Client: A tryptophan in a loop stands out at this site. What protein does it belong to?

Consultant: A DUF192 domain-containing protein from Robiginitomaculaceae, possibly just one domain of it. Every structure here, and every gain, loss or tie, is a computed estimate rather than a measurement.

Client: The target sequence is MKKIIVSFVLAALLGATASAQTSRNDVVDFGAPQPLTITSQSGEHTFMVEEAKTLDQQARGMMFREEMDENSGMIFEFSEPKVATIWMKNTAIPLDILFVRSNGKILKIEHMAQPYKLRSASSEAVVAAVLELKGGRSLELGIQPGDTIKHTFFGNSAP

The starting minibinder is MSSSASVMTPEDMALLKKMEDKFGSAEGKDLSLDAFSEEEIARMPDQIKEEEGRKAFKEELKEQ

In silico complex, binder last:
């Protein structure tokens, strides 16, 4: 028994590709990726993350990306802590969505958020940031809620 | 102008709710966009702008 689901996905992809072209042309610059580390029971894991700080950057997010390096990510840095709600609108790659407290601790992980799925994921509690990693990366590395993220935004790596 | 791939604004959440109410009704036969303004349509996920994507979204809602 092998891959039976492919025929449904193929039909949906053909429809989506026919309609998507105009919004792809907007240019959003996230600047140079910056170092971010996550400490888990399995060790310390280093990523180079793009930083979404402005409303335009956060509106674009990971939209239209067709692949993602295993050690890449995007951190969404909120100007004020809030309950964050995430959808996979126009997002072609699966993502792990990490909801992060102001002290850098991971509150909650939505694992393998599926491409184009519109059922939203909520932090349910106030968070300061969202970190998006390649789908499956958190489980692969043993990253869990309660683990600490170190990045300049949290003031816990180098102020 | 495109809408967020990740972080939803209050306007995005309202649009998603309206799409859920419209396409998730028990009868579910009207998949038209007639109830939406041009601005709302522009903010929709690209797949929802196509009828096949609206059908898929309706099926996604049933998995609740």
């Amino acid at each position: 028994m092998k891959k039976i689901i492919v025929s449904f996905v193929l039909a949906a992809l053909l429809g989506a590709t026919a309609s998507a072209q105009t919004s792809r042309n907007d240019v959003v610059d996230f600047g140079a990726p910056q170092p971010l580390t996550i400490t888990s029971q399995s060790g310390e894991h280093t990523f180079m993350v793009e930083e979404a700080k402005t409303l335009d950057q956060q509106a674009r997010g990971m939209m239209f990306r067709e692949e993602m390096d295993e050690n890449s990510g995007m951190i969404f840095e909120f100007s004020e802590p809030k309950v964050a709600t995430i959808w996979m609108k126009n997002t072609a790659i699966p993502l792990d969505i990490l909801f992060v407290r102001s002290n850098g601790k991971i509150l909650k992980i939505e694992h393998m958020a599926q491409p184009y799925k519109l059922r939203s994921a909520s932090s349910e509690a106030v968070v300061a940031a969202v970190l998006e990693l390649k789908g499956g990366r958190s489980l692969e590395l043993g990253i869990q809620p309660g683990d600490t993220i170190k990045h300049t935004f949290f003031g816990n790596s180098a102020p | 102008m495109s809408s967020s791939a990740s972080v939803m604004t209050p306007e995005d959440m309202a649009l998603l709710k309206k799409m859920e109410d419209k396409f998730g009704s028990a009868e579910g036969k009207d998949l038209s966009l007639d109830a939406f303004s041009e601005e709302e349509i522009a903010r929709m996920p690209d797949q929802i702008k196509e009828e096949e994507g609206r059908k898929a979204f309706k099926e996604e809602l049933k998995e609740q």

How do they meet?

Consultant: That tryptophan is the target's W87. The binder's N-terminal loop forms backbone hydrogen bonds with target T85 and W87, and binder M8, D12, L16 and P45 gather around the tryptophan. The binder's third helix lies against target K117, L118 and R119.

Client: What does S6R do in the N-terminal loop?

Consultant: It ranks far better and becomes the current lead. Serine touches target F76 and hydrogen-bonds to E132. Arginine makes a salt bridge with E132, rests against M63 and adds a hydrogen bond to the W87 backbone. The pose shifts, and binder S4 gains a hydrogen bond to target K89. Pairing a long, positive side chain with the glutamate probably helps.

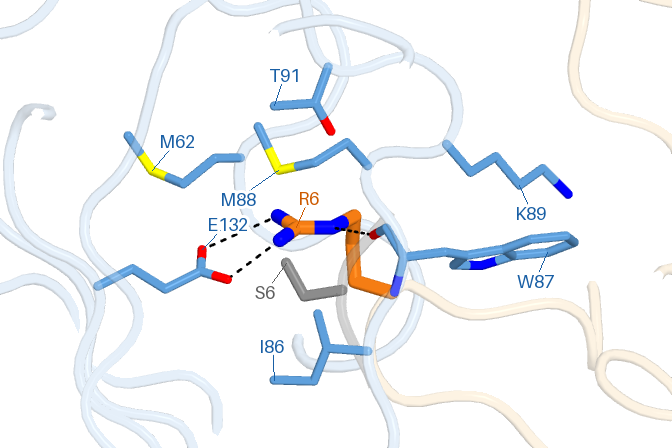
S6R near target W87, T91 and E132, with the old side chain gray, the new one orange and target residues blue. Dashes in these pictures mark polar contacts in a single prediction; the discussion ignores those that don't recur across predictions.

Client: And E60V, in the third helix?

Consultant: The calculation disfavors it. Glutamate lies against target K117 and hydrogen-bonds to the backbone of L118 and R119. Valine, short and nonpolar, holds no lasting contact. A new hydrogen bond from binder Q64 to R119 apparently doesn't compensate.

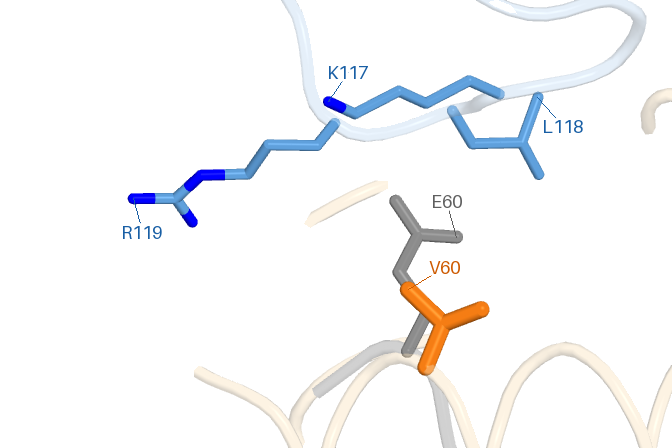
E60V beside target K117, L118 and R119.

Client: How does S4A fare, near the N-terminus?

Consultant: It ranks worse than the current lead. Removing the hydroxyl costs the hydrogen bond to target K89, the likely cause, and alanine only grazes A59.

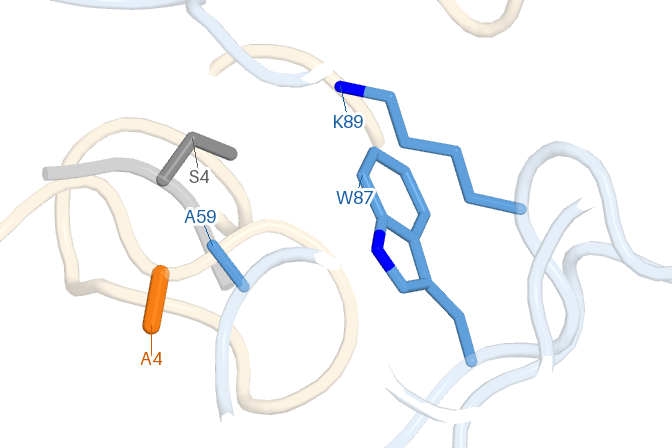
S4A with target A59, W87 and K89.

Client: What about E60K?

Consultant: It underperforms in silico. Lysine loses the glutamate's contacts, although binder L16 reaches target L118 and binder Q64 bonds to R119. Length alone seems insufficient, since lysine cannot accept hydrogen bonds from backbone amides.

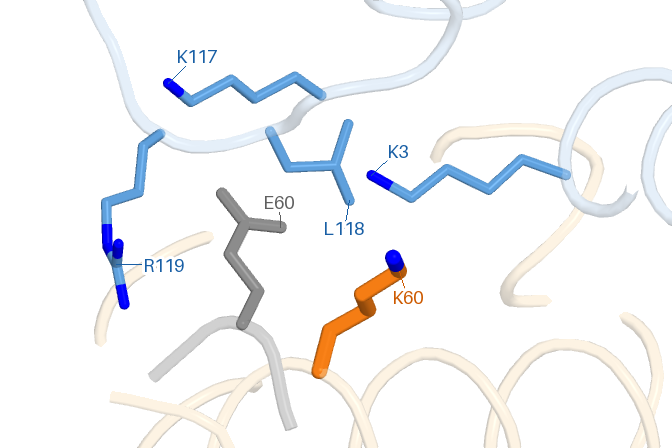
E60K near target K117, L118 and R119.

Client: Suppose R6N, V7I and Q47H come together, all in loops?

Consultant: That candidate is predicted to bind worse. Asparagine keeps the W87 hydrogen bonds and adds one to target T91, but loses E132 and M63. Isoleucine keeps valine's neighbors, and histidine trades target Y116 for L118. The pose shifts, and the binder's S4 and A5 lose K89 and A59, respectively. The missing salt bridge is a plausible cause, but the mutations aren't separated here.

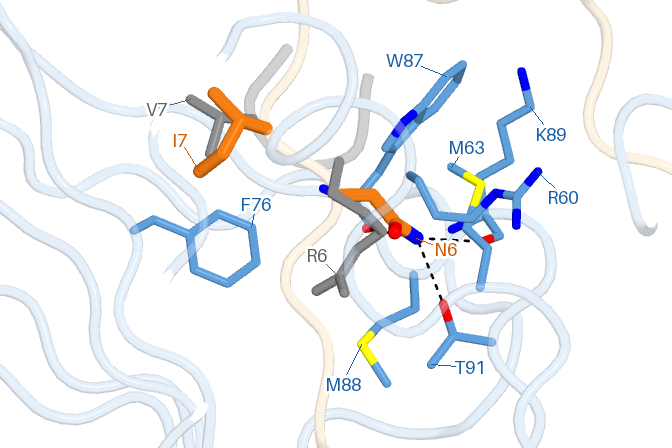
R6N and V7I near target M63, F76, W87 and T91.

Client: What happens with M8Y, in the N-terminal loop?

Consultant: It ranks far worse. Methionine fits against target T85, I86 and W87, with its backbone bonded to T85. With tyrosine, no reliable binding arrangement emerges, so I can only suspect that a rigid ring suits this spot poorly.

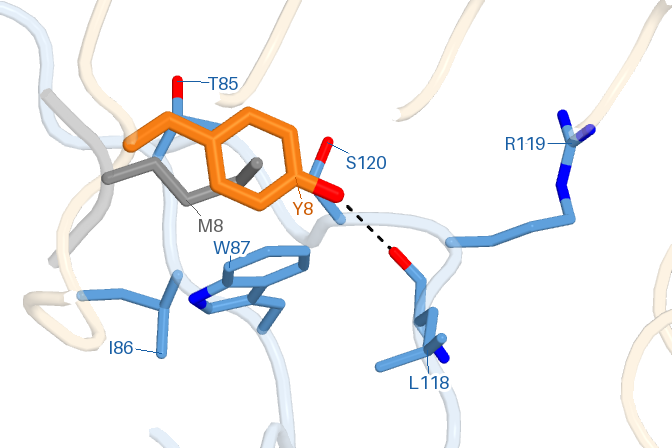
M8Y with target T85, I86 and W87.

Client: And S4Y and M8H, plus M44E in the loop after the second helix?

Consultant: The calculation strongly disfavors the combination. It replaces the serine bonded to target K89, the methionine against W87 and another methionine that just brushes K89. The binder's placement becomes uncertain, and no single mutation can be blamed.

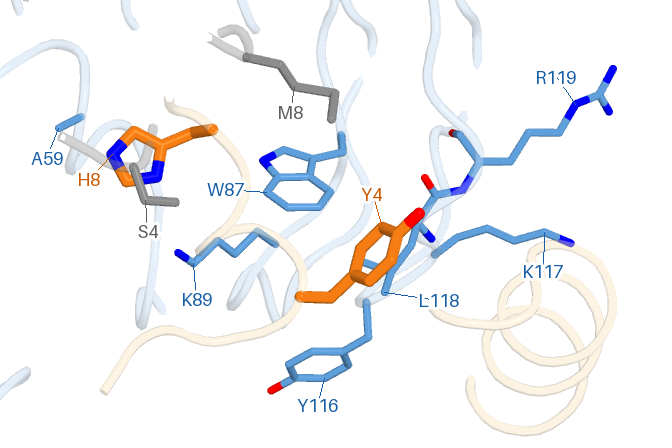
M8H and S4Y, laid onto the earlier design's pose, near target A59, W87 and K89.

Client: How does R6Y compare with the current lead?

Consultant: It ranks worse. Tyrosine contacts target G61, F76 and I86, and hydrogen-bonds to E132 and, backbone to backbone, A59. However, the salt bridge and this position's W87 bonds disappear, which suggests they matter more than the ring's packing.

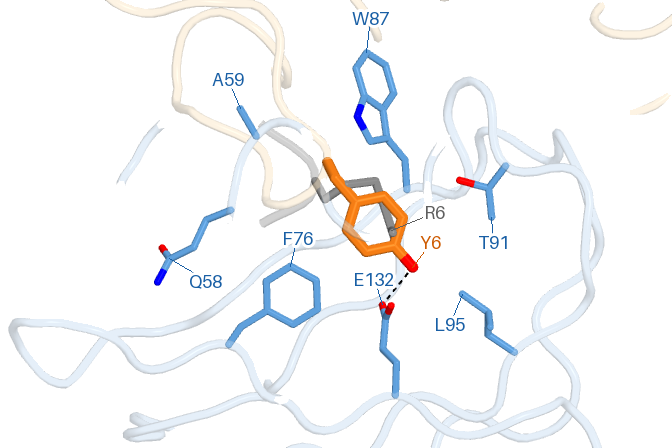
R6Y among target A59, F76, W87 and E132.

Client: What about R6Q with M13I in the first helix and P45M in a loop?

Consultant: This candidate underperforms badly in silico. In the current lead, R6 pairs with target E132, M13 touches T85, and P45 nestles among W87, K89 and L118. With all three replaced, the model cannot place the binder dependably, so their separate costs are unknown.

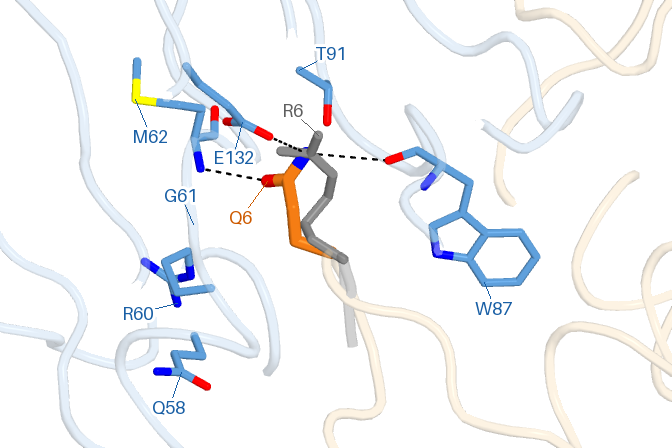
R6Q near target W87, T91 and E132.

Client: What does S4V do?

Consultant: It is predicted to bind far worse. Like alanine, valine loses the bond to target K89 and merely skims A59. Both results suggest a need for the hydroxyl, though the contacts don't explain valine's larger penalty.

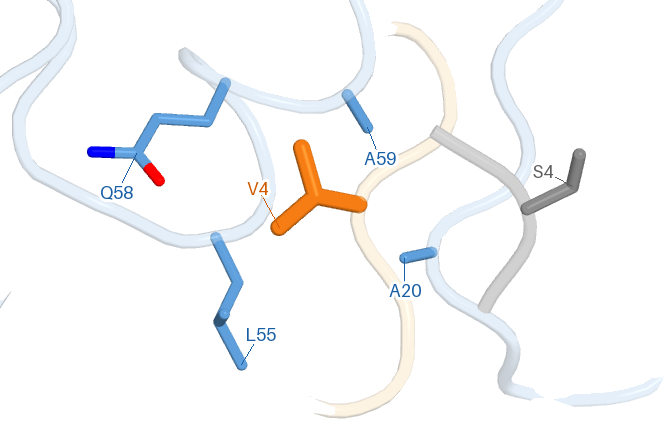
S4V near target Q58 and A59, with the old binder laid onto the new pose.

Client: And M8I?

Consultant: It ranks far worse. Isoleucine keeps the backbone bond to target T85 and still touches T85, I86 and W87, so the contacts offer no explanation. Perhaps methionine's flexible, unbranched chain fits in a way that neither branches nor rings can.

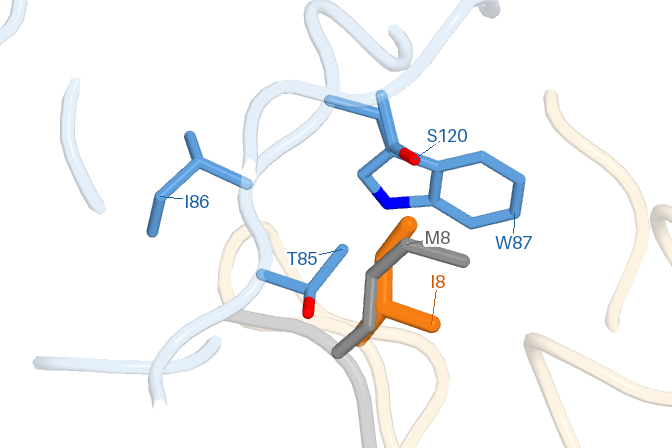
M8I against target T85, I86 and W87.

Client: How about A5G, in the same loop?

Consultant: It outperforms the current lead in silico and takes its place, carrying S6R forward. Glycine gives up alanine's contact with target A59 and keeps the backbone hydrogen bond to W87. The contacts don't account for the gain, though extra backbone freedom may help the loop settle.

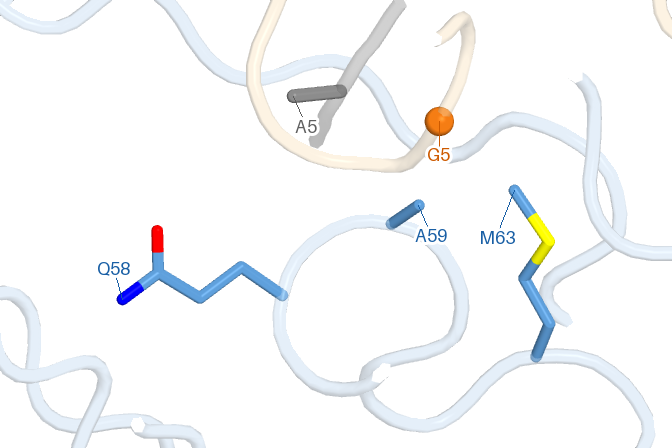
A5G near target Q58, A59 and M63.

Client: What if R6F joins the loop mutations M44D and D46H?

Consultant: They are heavily disfavored by the calculation. Phenylalanine cannot form arginine's salt bridge with target E132. The replaced M44 has only glancing contact with target Q21 and K89, while D46 lies against N90 and bonds to it through its backbone. The candidate has no trustworthy pose, leaving the cause unresolved.

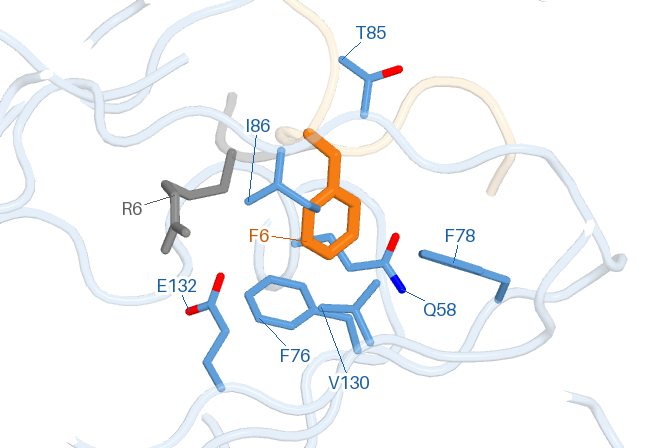
R6F near target F76, F78, I86 and E132.

Client: And V7I alone?

Consultant: It ranks about the same, so valine stays. Both side chains sit against target F76, F78 and I86, a hydrophobic patch that seems to accept an extra carbon without rewarding it.

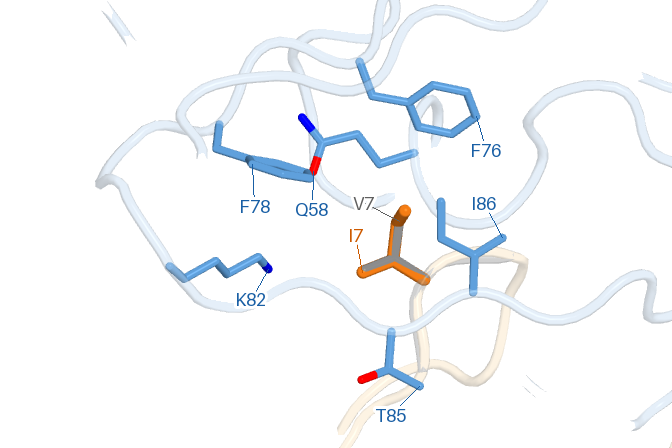
V7I beside target F76, F78 and I86.

Client: What comes of E60L?

Consultant: Predicted binding is worse. Like valine and lysine, leucine fails to keep hold of target K117, L118 and R119. All three lack the carboxylate, which points to its hydrogen bonds with the target backbone as the useful feature.

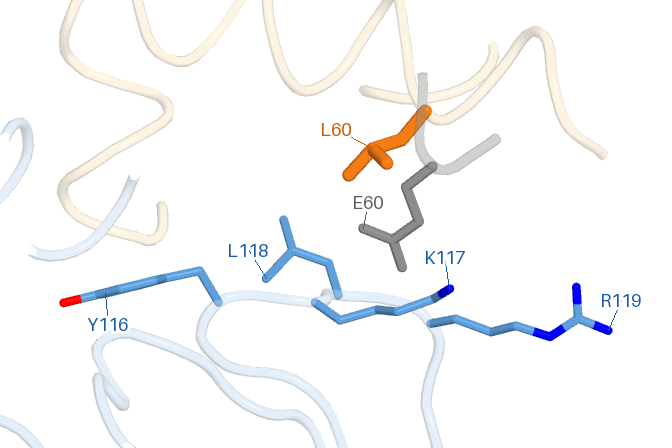
E60L next to target K117, L118 and R119.

Client: What about E38P in the second helix, Q47H, and E51P in the third?

Consultant: Together they rank better, and all three join the current lead. Glutamine touches target Y116 and bonds to its backbone, whereas histidine rests against L118. Binder R6 also gains a hydrogen bond to T91. Positions 38 and 51 make no persistent target contact before or after, so the prolines might act by stiffening the binder. No mutation can be credited alone, and Q47H also appears in the earlier candidate with R6N that ranks worse.

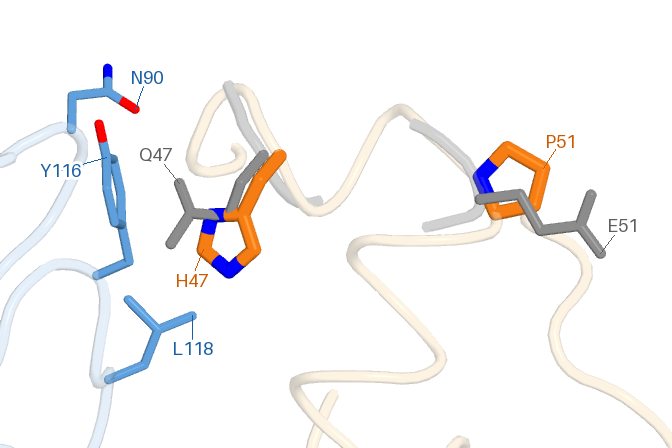
Q47H and E51P with target N90, Y116 and L118.

Client: And H47P, in that loop?

Consultant: It underperforms in silico. Proline touches target Y116 instead of L118, and binder M44 and D46 lose their hydrogen bonds to target Q21. Its constrained backbone may reshape the loop.

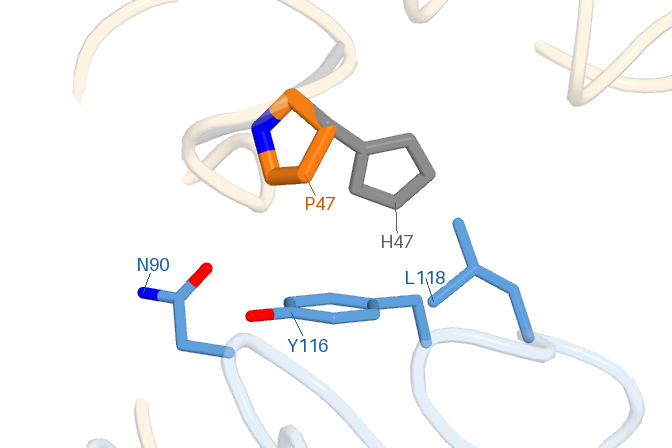
H47P near target N90, Y116 and L118.

Client: How does E63L fare, near the C-terminus?

Consultant: The calculation shows no clear preference, so glutamate stays. Leucine loses the salt bridge to target K117 without gaining a stable contact, and binder R6 loses its T91 bond. Neither interaction appears essential.

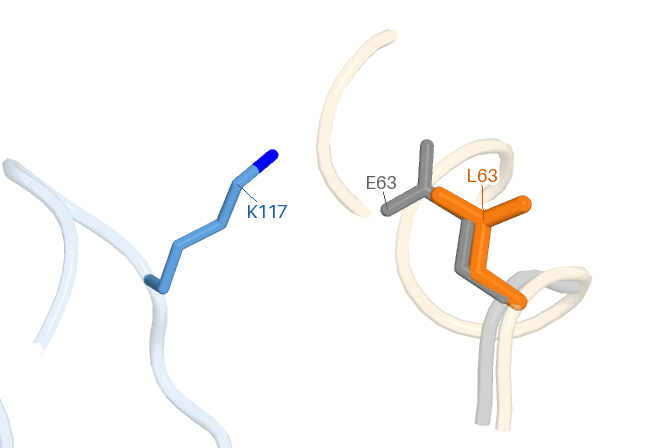
E63L with target K117.

Client: And V7L?

Consultant: It ranks about level and isn't adopted. Leucine keeps target F76, F78 and I86 and reaches Q58. Binder R6 gains contact with I86 but loses T91, and binder Q64 leaves R119. Again, the patch seems to tolerate similar aliphatic side chains.

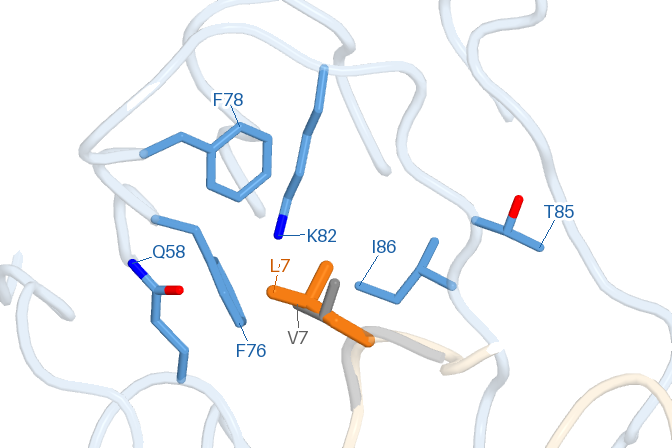
V7L among target Q58, F76, F78 and I86.

Client: Which design is best overall?

Consultant: The one carrying A5G, S6R, E38P, Q47H and E51P. It ranks far better than the start, and its interface is predicted with confidence.

Its sequence is MSSSGRVMTPEDMALLKKMEDKFGSAEGKDLSLDAFSPEEIARMPDHIKEPEGRKAFKEELKEQ

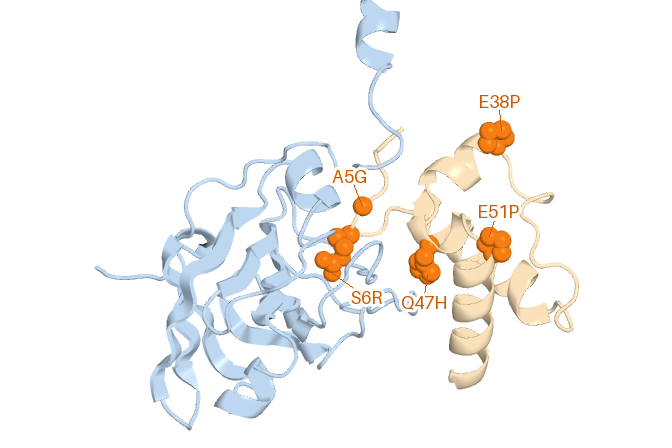
The final complex, with the target pale blue, the binder pale orange and side chains that differ from the start as orange spheres.

Client: So what does this target want from a binder?

Consultant: The predictions favor an N-terminal loop hydrogen-bonded along target T85 and W87. That loop does best with serine at 4 for target K89, glycine at 5, arginine at 6 for E132, and methionine at 8 against T85, I86 and W87. At 7, valine, isoleucine and leucine serve about equally against F76, F78 and I86.

Farther along, they favor glutamate at binder position 60 for the backbone of target L118 and R119, while the charge at 63 looks optional. Histidine at 47 and prolines at 38 and 51 are favored as a set. They argue against alanine or valine at 4, tyrosine at 6, isoleucine or tyrosine at 8, proline at 47, and valine, leucine or lysine at 60.